# Substitutions in a minibinder against the toxin CcdB

The target is the toxin CcdB from Devosia: MAQFDVYHVDGTLLLDIQTDLLGLFPSRLVAPLRKQDIELSPHHRLNPRLTVLGEPHVLVIQHLSAVRTSILGRPVDNLDRYYDEIKSAYDMIFNGF

The starting design is a helical minibinder of 69 residues: SKKERLIKIAERLGKIFGKDNPEDVKRLVKLIEENDSDEDILQALMELAEEVPEPVATVVLLVAQFLLN

This is the structural model for those sequences.
């Protein structure tokens, strides 16, 4: 598993935000990717629109959660190509949104 | 100072994610206060992440990730 790997868990796509420097932690910091089939959020920086498995999704960074590594399985995508967008959204958690 | 900033971040994240769990957020802040080095703080955060339930477990991981920035 690596930072920005995407997992499919119980019908939900989860993006792994956790730095590889915390690789020994028994849990991962994840946020949901919701399929974009309607306008969900006006705040494009906080909730960036990302293509996942060829389909448009929205990262809902404010729904970050900790999940046990054991529930994640094999990754289905990786979003390293969206580093800047994901980092920008993540940083907004610390600065207030 | 760096420790003061880390405490402020932990308190802010506690308000965002863990406002119904003030005692667990206080445990987190106390662990930061009681440890002097980044290494000791990180180890304490790892141990705390095993002990506290959501939503404070999320706050613990966010603080650990912030410390490593």
């Amino acid at each position: 598993m690596a930072q920005f790997d995407v997992y499919h868990v119980d019908g939900t796509l989860l993006l792994d935000i956790q730095t590889d420097l915390l690789g020994l932690f028994p849990s991962r910091l994840v946020a949901p990717l919701r399929k974009q089939d309607i306008e969900l959020s006006p705040h494009h920086r906080l909730n960036p629109r990302l293509t996942v498995l060829g389909e448009p999704h929205v990262l809902v960074i404010q729904h970050l959660s900790a999940v046990r590594t054991s529930i994640l399985g094999r990754p289905v995508d990786n979003l390293d190509r969206y580093y800047d967008e994901i980092k920008s959204a993540y940083d907004m958690i610390f600065n207030g949104f | 100072s760096k420790k003061e900033r880390l405490i402020k971040i932990a308190e802010r994240l506690g308000k965002i994610f863990g406002k119904d769990n003030p005692e667990d957020v206080k445990r987190l802040v106390k662990l930061i206060e009681e440890n002097d080095s980044d290494e000791d703080i990180l180890q304490a955060l790892m141990e705390l992440a095993e002990e506290v339930p959501e939503p404070v477990a999320t706050v613990v991981l966010l603080v650990a990730q912030f410390l490593l920035n």

The site on CcdB is largely hydrophobic. It combines loop residues L21, L22, F25 and L64, strand residues S27, L29 and A66, and an aromatic group near the C terminus made up of Y90, F94 and F97. Target R68 adds a positive charge.

Helix 4 of the binder supplies most of the contacts, including those of T58, L61, L62, A64 and Q65. Helix 1 meets the target's C-terminal region, while helix 3 reaches target F25, P26 and R68. All structures here are computed, so every effect on binding is a prediction rather than a measurement.

Each mutant is compared with the reference, the best design so far, which is initially the starting design.

## F to Y at position 17 and E to N at position 54

This double mutant is predicted to bind much more weakly. In the reference, binder F17 rests against target I93, and binder E54 hydrogen-bonds to the backbone of target A66. The mutant cannot be placed reliably on the target, and the effect of adding a hydroxyl cannot be separated from that of removing a charge.

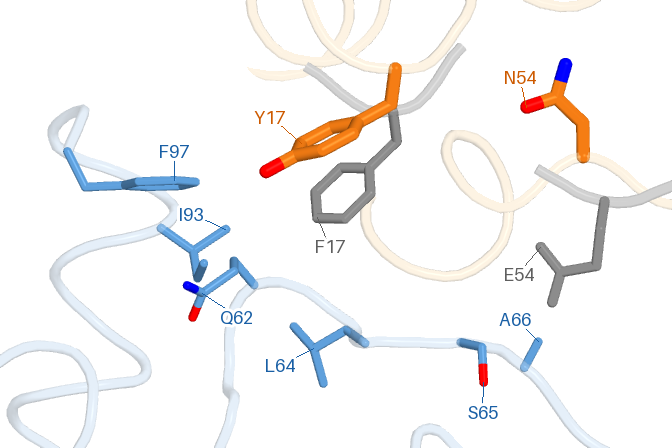
F to Y at position 17 and E to N at position 54 are overlaid on the reference pose near target L64, A66 and I93, with old side chains gray, new ones orange and target residues blue. Only one of the repeated predictions is pictured each time, with dashes for its possible hydrogen bonds; the text counts only contacts that most of the models share.

## E to Q at position 54

With glutamine at position 54, the design is predicted to bind more weakly. Binder Q54 keeps both the packing and the backbone hydrogen bond with target A66, so these contacts do not explain the loss. Because the two side chains are similar in size, the missing negative charge is a plausible cause.

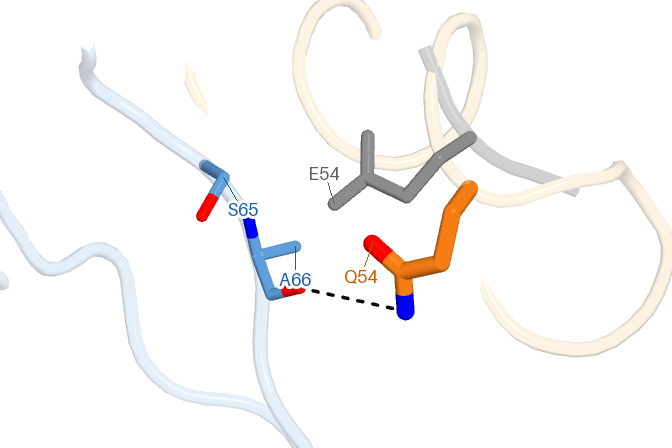
E to Q at position 54 is shown beside target S65 and A66.

## S to D at position 37 and Q to D at position 65

The mutant with both aspartates is predicted to bind far more weakly. Binder S37 lies in a loop with no lasting target contact, whereas Q65 hydrogen-bonds to target Y90 and to the backbone of target I17 and T19. Aspartate is shorter and lacks the amide's donor group, which makes position 65 the likelier cause, although neither substitution is isolated and no dependable complex emerges.

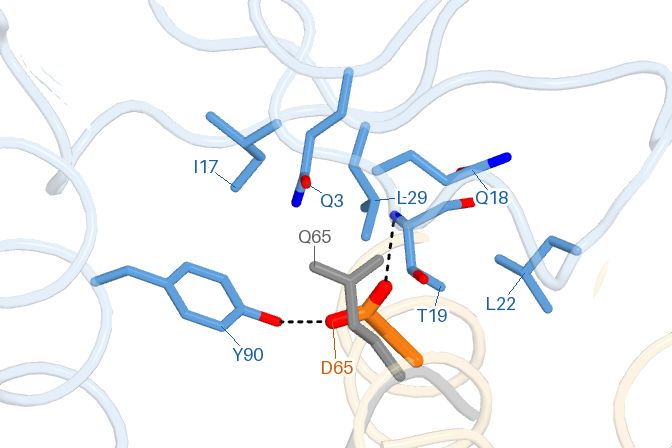
Q to D at position 65 is shown among target I17, Q18, T19 and Y90.

## A to W at position 57 and A to F at position 64

Much weaker binding is predicted when these two helix 4 alanines become aromatic. In the reference, binder A57 grazes target A66, and binder A64 sits against target L22 and F25. The large rings may not fit where methyl groups did, but the mutant's placement is too uncertain to show this.

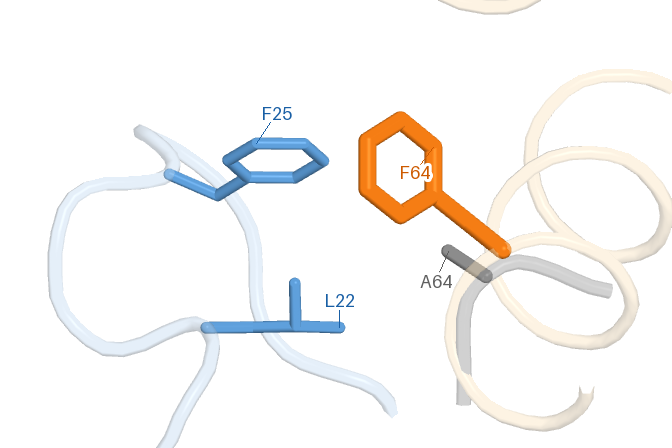
A to F at position 64 is shown with target L22 and F25.

## I to Y at position 16

This mutant is predicted to bind about as tightly as the reference. Tyrosine on helix 1 contacts target F97 as isoleucine does, suggesting room for a larger side chain. Binder M46 and A49 gain contacts with target L24 and F25, respectively, without evident benefit, and the substitution is not kept.

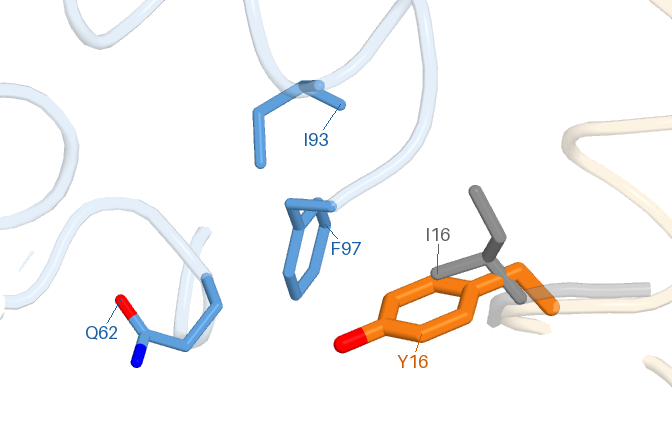
I to Y at position 16 is shown near target Q62, I93 and F97.

## F to L at position 17 and L to R at position 42

Together these substitutions give a design predicted to bind much more weakly. Before the change, binder F17 meets target I93, and L42 on helix 3 lightly touches target L22 and F25. Losing the ring or bringing a charge near that nonpolar pair could each be costly, and there is no trustworthy model of the complex to distinguish them.

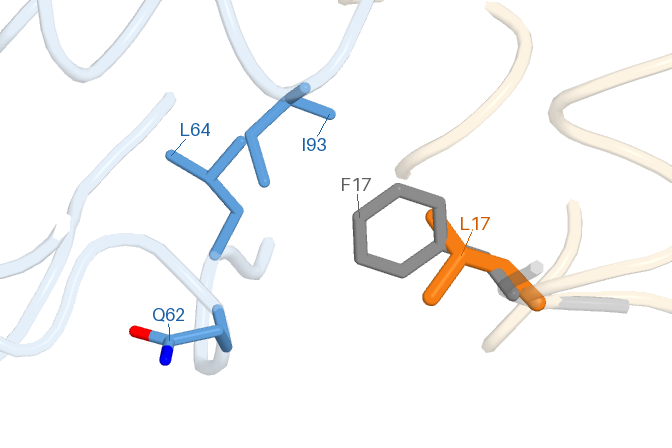
F to L at position 17 is shown near target Q62, L64 and I93.

## R to E at position 12 and L to F at position 61

This pair is predicted to weaken binding greatly. In the reference, binder R12 hydrogen-bonds to the backbone of target F94 and N95, while binder L61 nestles among target F25, S27, L29 and A66. Glutamate cannot donate those bonds, and phenylalanine may fit the hollow poorly. Either could explain why the mutant finds no well-defined position.

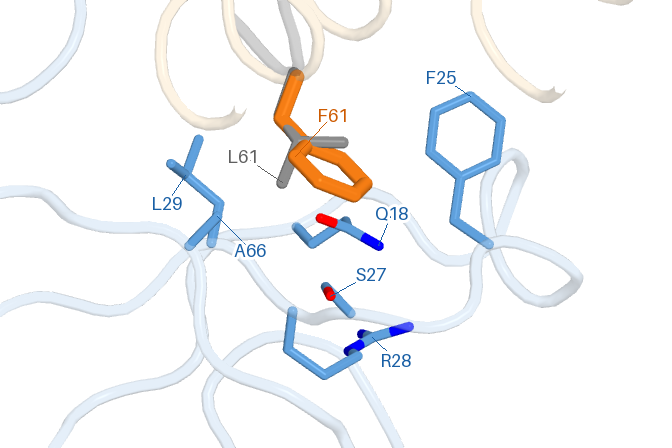
L to F at position 61 is shown among target F25, S27, L29 and A66.

## E to D at position 54

The aspartate mutant is predicted to bind more tightly. Binder D54 gives up the hydrogen bond to target A66 and now only brushes it, but on helix 3, L45, M46 and A49 gain contacts with target F25, L24 and P26, respectively. A shorter side chain that keeps the charge may let that helix settle against the target loop. This mutant becomes the reference.

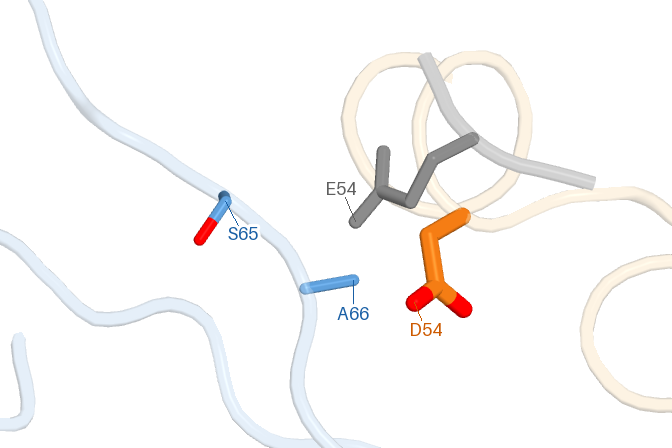
E to D at position 54 is shown beside target S65 and A66.

## K to P at position 19

With proline in this binder loop, the design is predicted to bind more weakly. Neither residue makes a persistent contact with the target, so the interface offers no explanation. Proline restricts the backbone and might disturb the loop after helix 1.

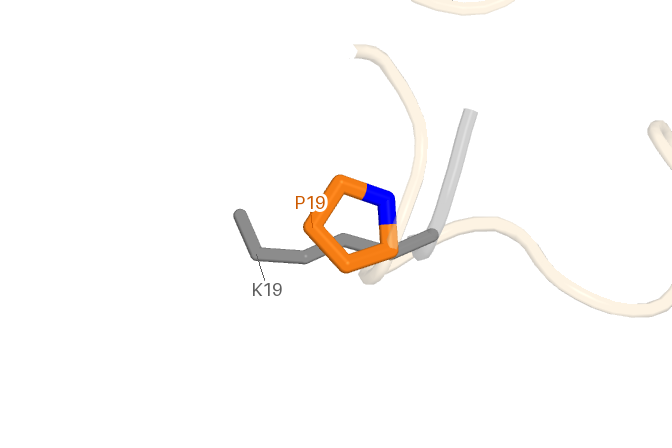
K to P at position 19 is shown, with no target residue close enough to draw.

## T to Y at position 58

Tyrosine here is predicted to make the design bind far more weakly. Binder T58 lies against target L64 and S65 and hydrogen-bonds to the backbone of target A66. The mutant has no reliable bound arrangement. Its ring probably needs too much room and carries the hydroxyl too far out to replace that of threonine.

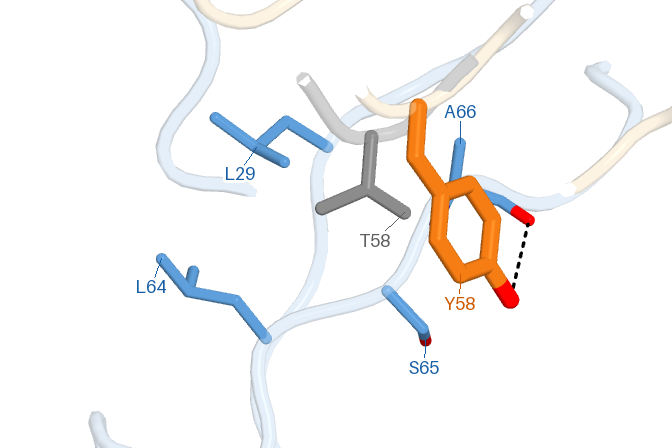
T to Y at position 58 is shown with target L29, L64, S65 and A66.

## L to F at position 61

Made alone, this substitution is predicted to weaken binding sharply. Binder F61 still reaches target F25, S27 and A66 but loses leucine's contacts with R28 and L29. The helix 3 contacts gained with D54 also disappear, suggesting that the flat ring seats poorly and shifts the neighboring helix.

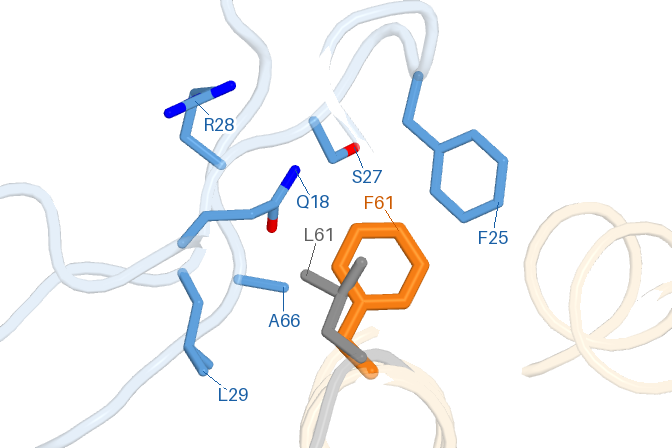
L to F at position 61 is shown with target F25, S27, R28, L29 and A66.

## L to M at position 48

Predicted binding is essentially unchanged by methionine at position 48. Neither side chain at this helix 3 position steadily engages the target, and the reference keeps its leucine.

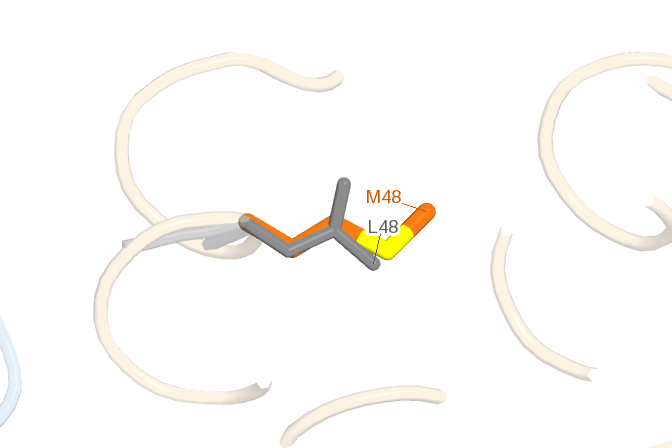
L to M at position 48 is shown, with no target residue within drawing range.

## I to D at position 9 and I to T at position 16

This mutant is predicted to bind more weakly. Binder I9 and I16 touch target F94 and F97, respectively, and neither polar replacement maintains its contact. The loss probably reflects poorer hydrophobic cover of those rings by helix 1, though each substitution's share is unknown.

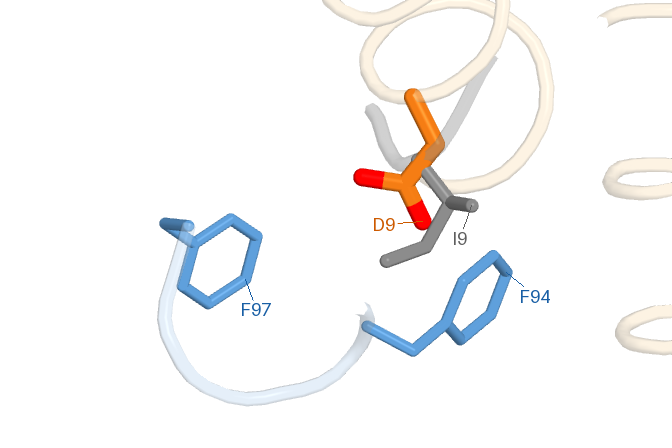
I to D at position 9 is shown near target F94 and F97.

## A to I at position 57 and T to F at position 58

With both neighbors enlarged, the design is predicted to bind much more weakly. In the reference both lie by target A66, whose backbone hydrogen-bonds with binder T58. Phenylalanine adds bulk and has no hydroxyl. The mutant cannot be positioned with confidence, but the result resembles that for tyrosine at 58; isoleucine may also contribute.

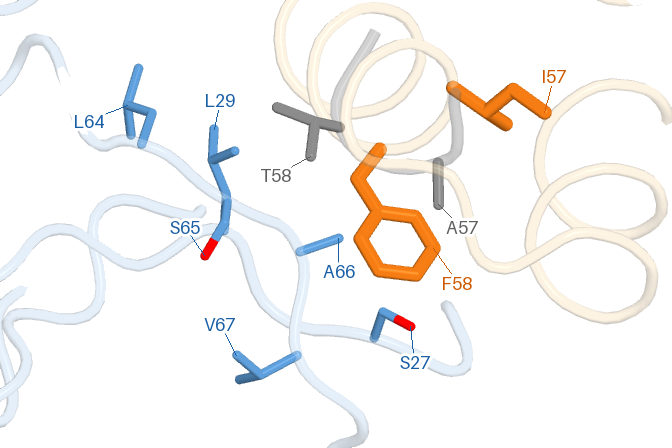
A to I at position 57 and T to F at position 58 are overlaid on the reference pose near target L64, S65 and A66.

## L to H at position 42

The histidine mutant is predicted to bind far more weakly. Binder L42 skims target L22 and F25, whereas H42 skims only L22. Further along helix 3, L45 and M46 lose their contacts with target F25 and L24, and binder A49 shifts from target P26 to F25. Leucine may therefore help position this helix despite making little direct contact.

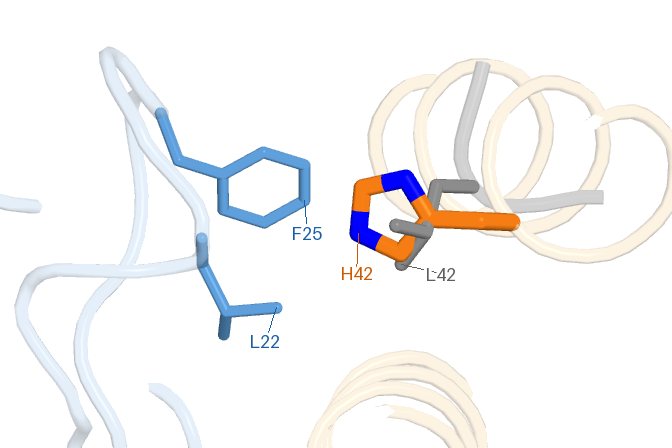
L to H at position 42 is shown with target L22 and F25.

## L to M at position 61

Much weaker binding is predicted for methionine at position 61. It keeps contact with target F25, S27 and L29 but not R28 or A66. Binder L45 and A49 also lose packing, and R12 loses its hydrogen bond to the backbone of target F94. Taken with the phenylalanine result, this suggests that the hollow selects for leucine's branched shape as well as its hydrophobicity.

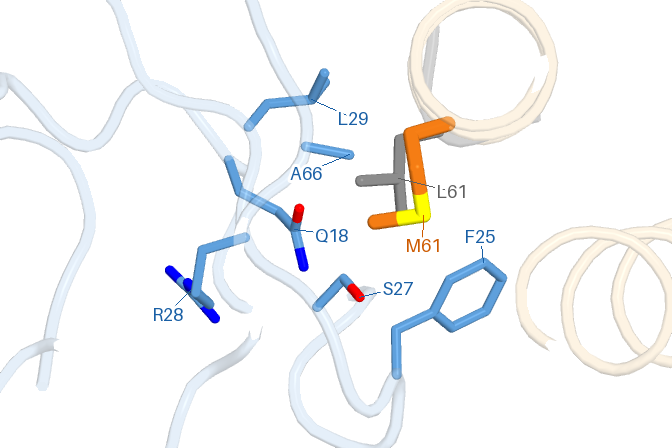
L to M at position 61 is shown among target F25, S27, R28, L29 and A66.

## L to A at position 13 and L to V at position 68

This double mutant is predicted to bind more tightly. Binder V68 preserves the contacts with target L21 and L22, while A13 gives up leucine's contact with target F94 and binder R12 loses its bond to that residue's backbone. These changes do not account for the gain, and neither substitution can be credited alone. Both pass into the new reference.

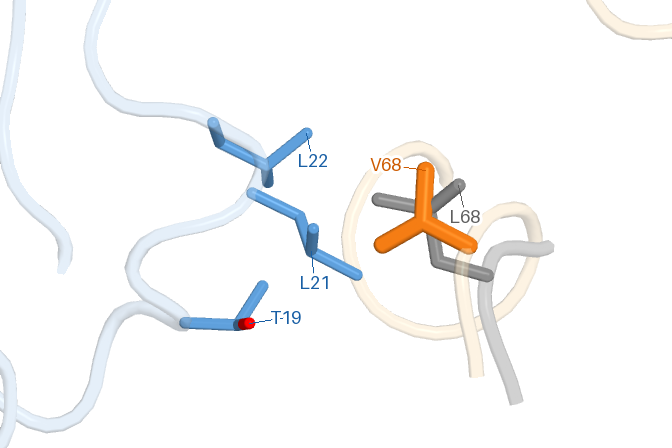
L to V at position 68 is shown beside target T19, L21 and L22.

## F to Y at position 17

On the current reference, tyrosine at position 17 is predicted to make the design bind more tightly. Binder F17 now lies against target L64; Y17 keeps that contact and adds a hydrogen bond to the backbone of target Q62, the likely source of the gain. The earlier loss with Y17 may thus reflect the accompanying N54 or the different surrounding sequence. This mutant becomes the reference.

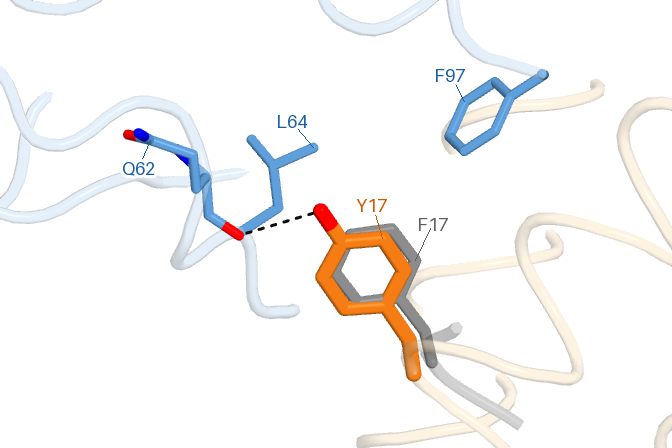
F to Y at position 17 is shown with target Q62, L64 and F97.

## A to L at position 64

This mutant is predicted to bind much more weakly. Binder A64 fits against target L22 and F25, but leucine in its place makes only a glancing contact with L22. Binder L42 loses target F25 as binder A49 gains it, and binder R5 and A13 both lose contacts with target F97. The extra bulk plausibly tilts the binder out of place.

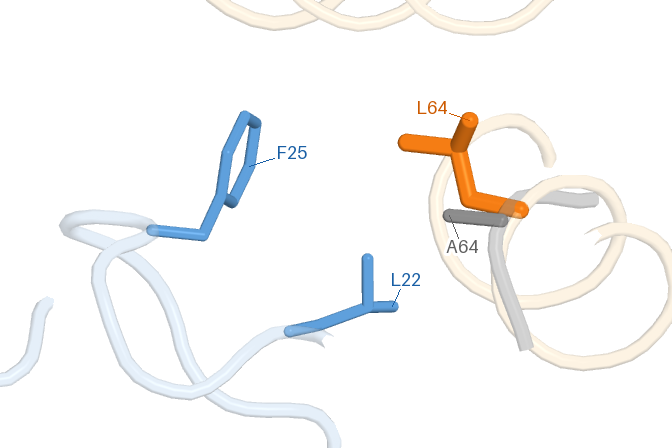
A to L at position 64 is shown beside target L22 and F25.

## The final design

The best design carries L to A at position 13, F to Y at position 17, E to D at position 54 and L to V at position 68: SKKERLIKIAERAGKIYGKDNPEDVKRLVKLIEENDSDEDILQALMELAEEVPDPVATVVLLVAQFLVN

It is predicted to bind much more tightly than the starting design, and its interface is modeled with confidence. In this complex binder A13 touches target F97, and binder D54 forms a salt bridge with target R68, consistent with a role for negative charge at that position.

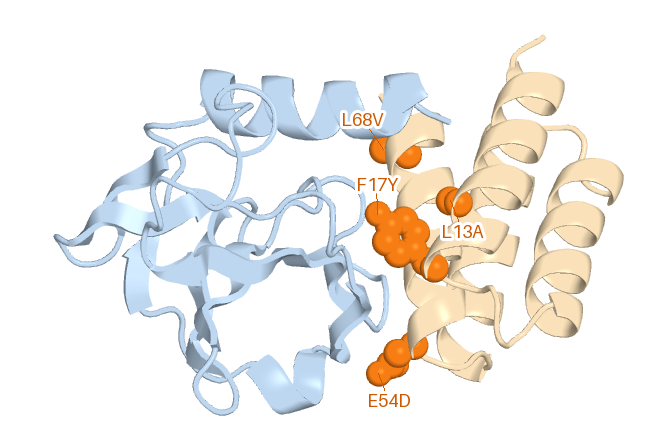
The whole final complex is shown with the target pale blue, the binder pale orange and side chains that differ from the start as orange spheres.

## What CcdB wants from a binder

The predictions favor a closely fitted helix 4. It needs a compact hydrogen-bonding threonine at 58 against target A66, leucine at 61 in the hollow around target F25 and L29, and a small alanine at 64. Binder Q65 supplies hydrogen bonds to target I17, T19 and Y90, although it is changed only as part of a pair. Binder L62 and F66, both untested, cover target F94, and valine suffices at 68.

Around this core, the predictions favor aspartate at 54, tyrosine at 17 to reach the target backbone, leucine at 42, and hydrophobic side chains at 9 and 16 against target F94 and F97. They disfavor aromatic rings at 58, phenylalanine or methionine at 61, added bulk at 64, histidine at 42, a neutral amide at 54 and proline at 19.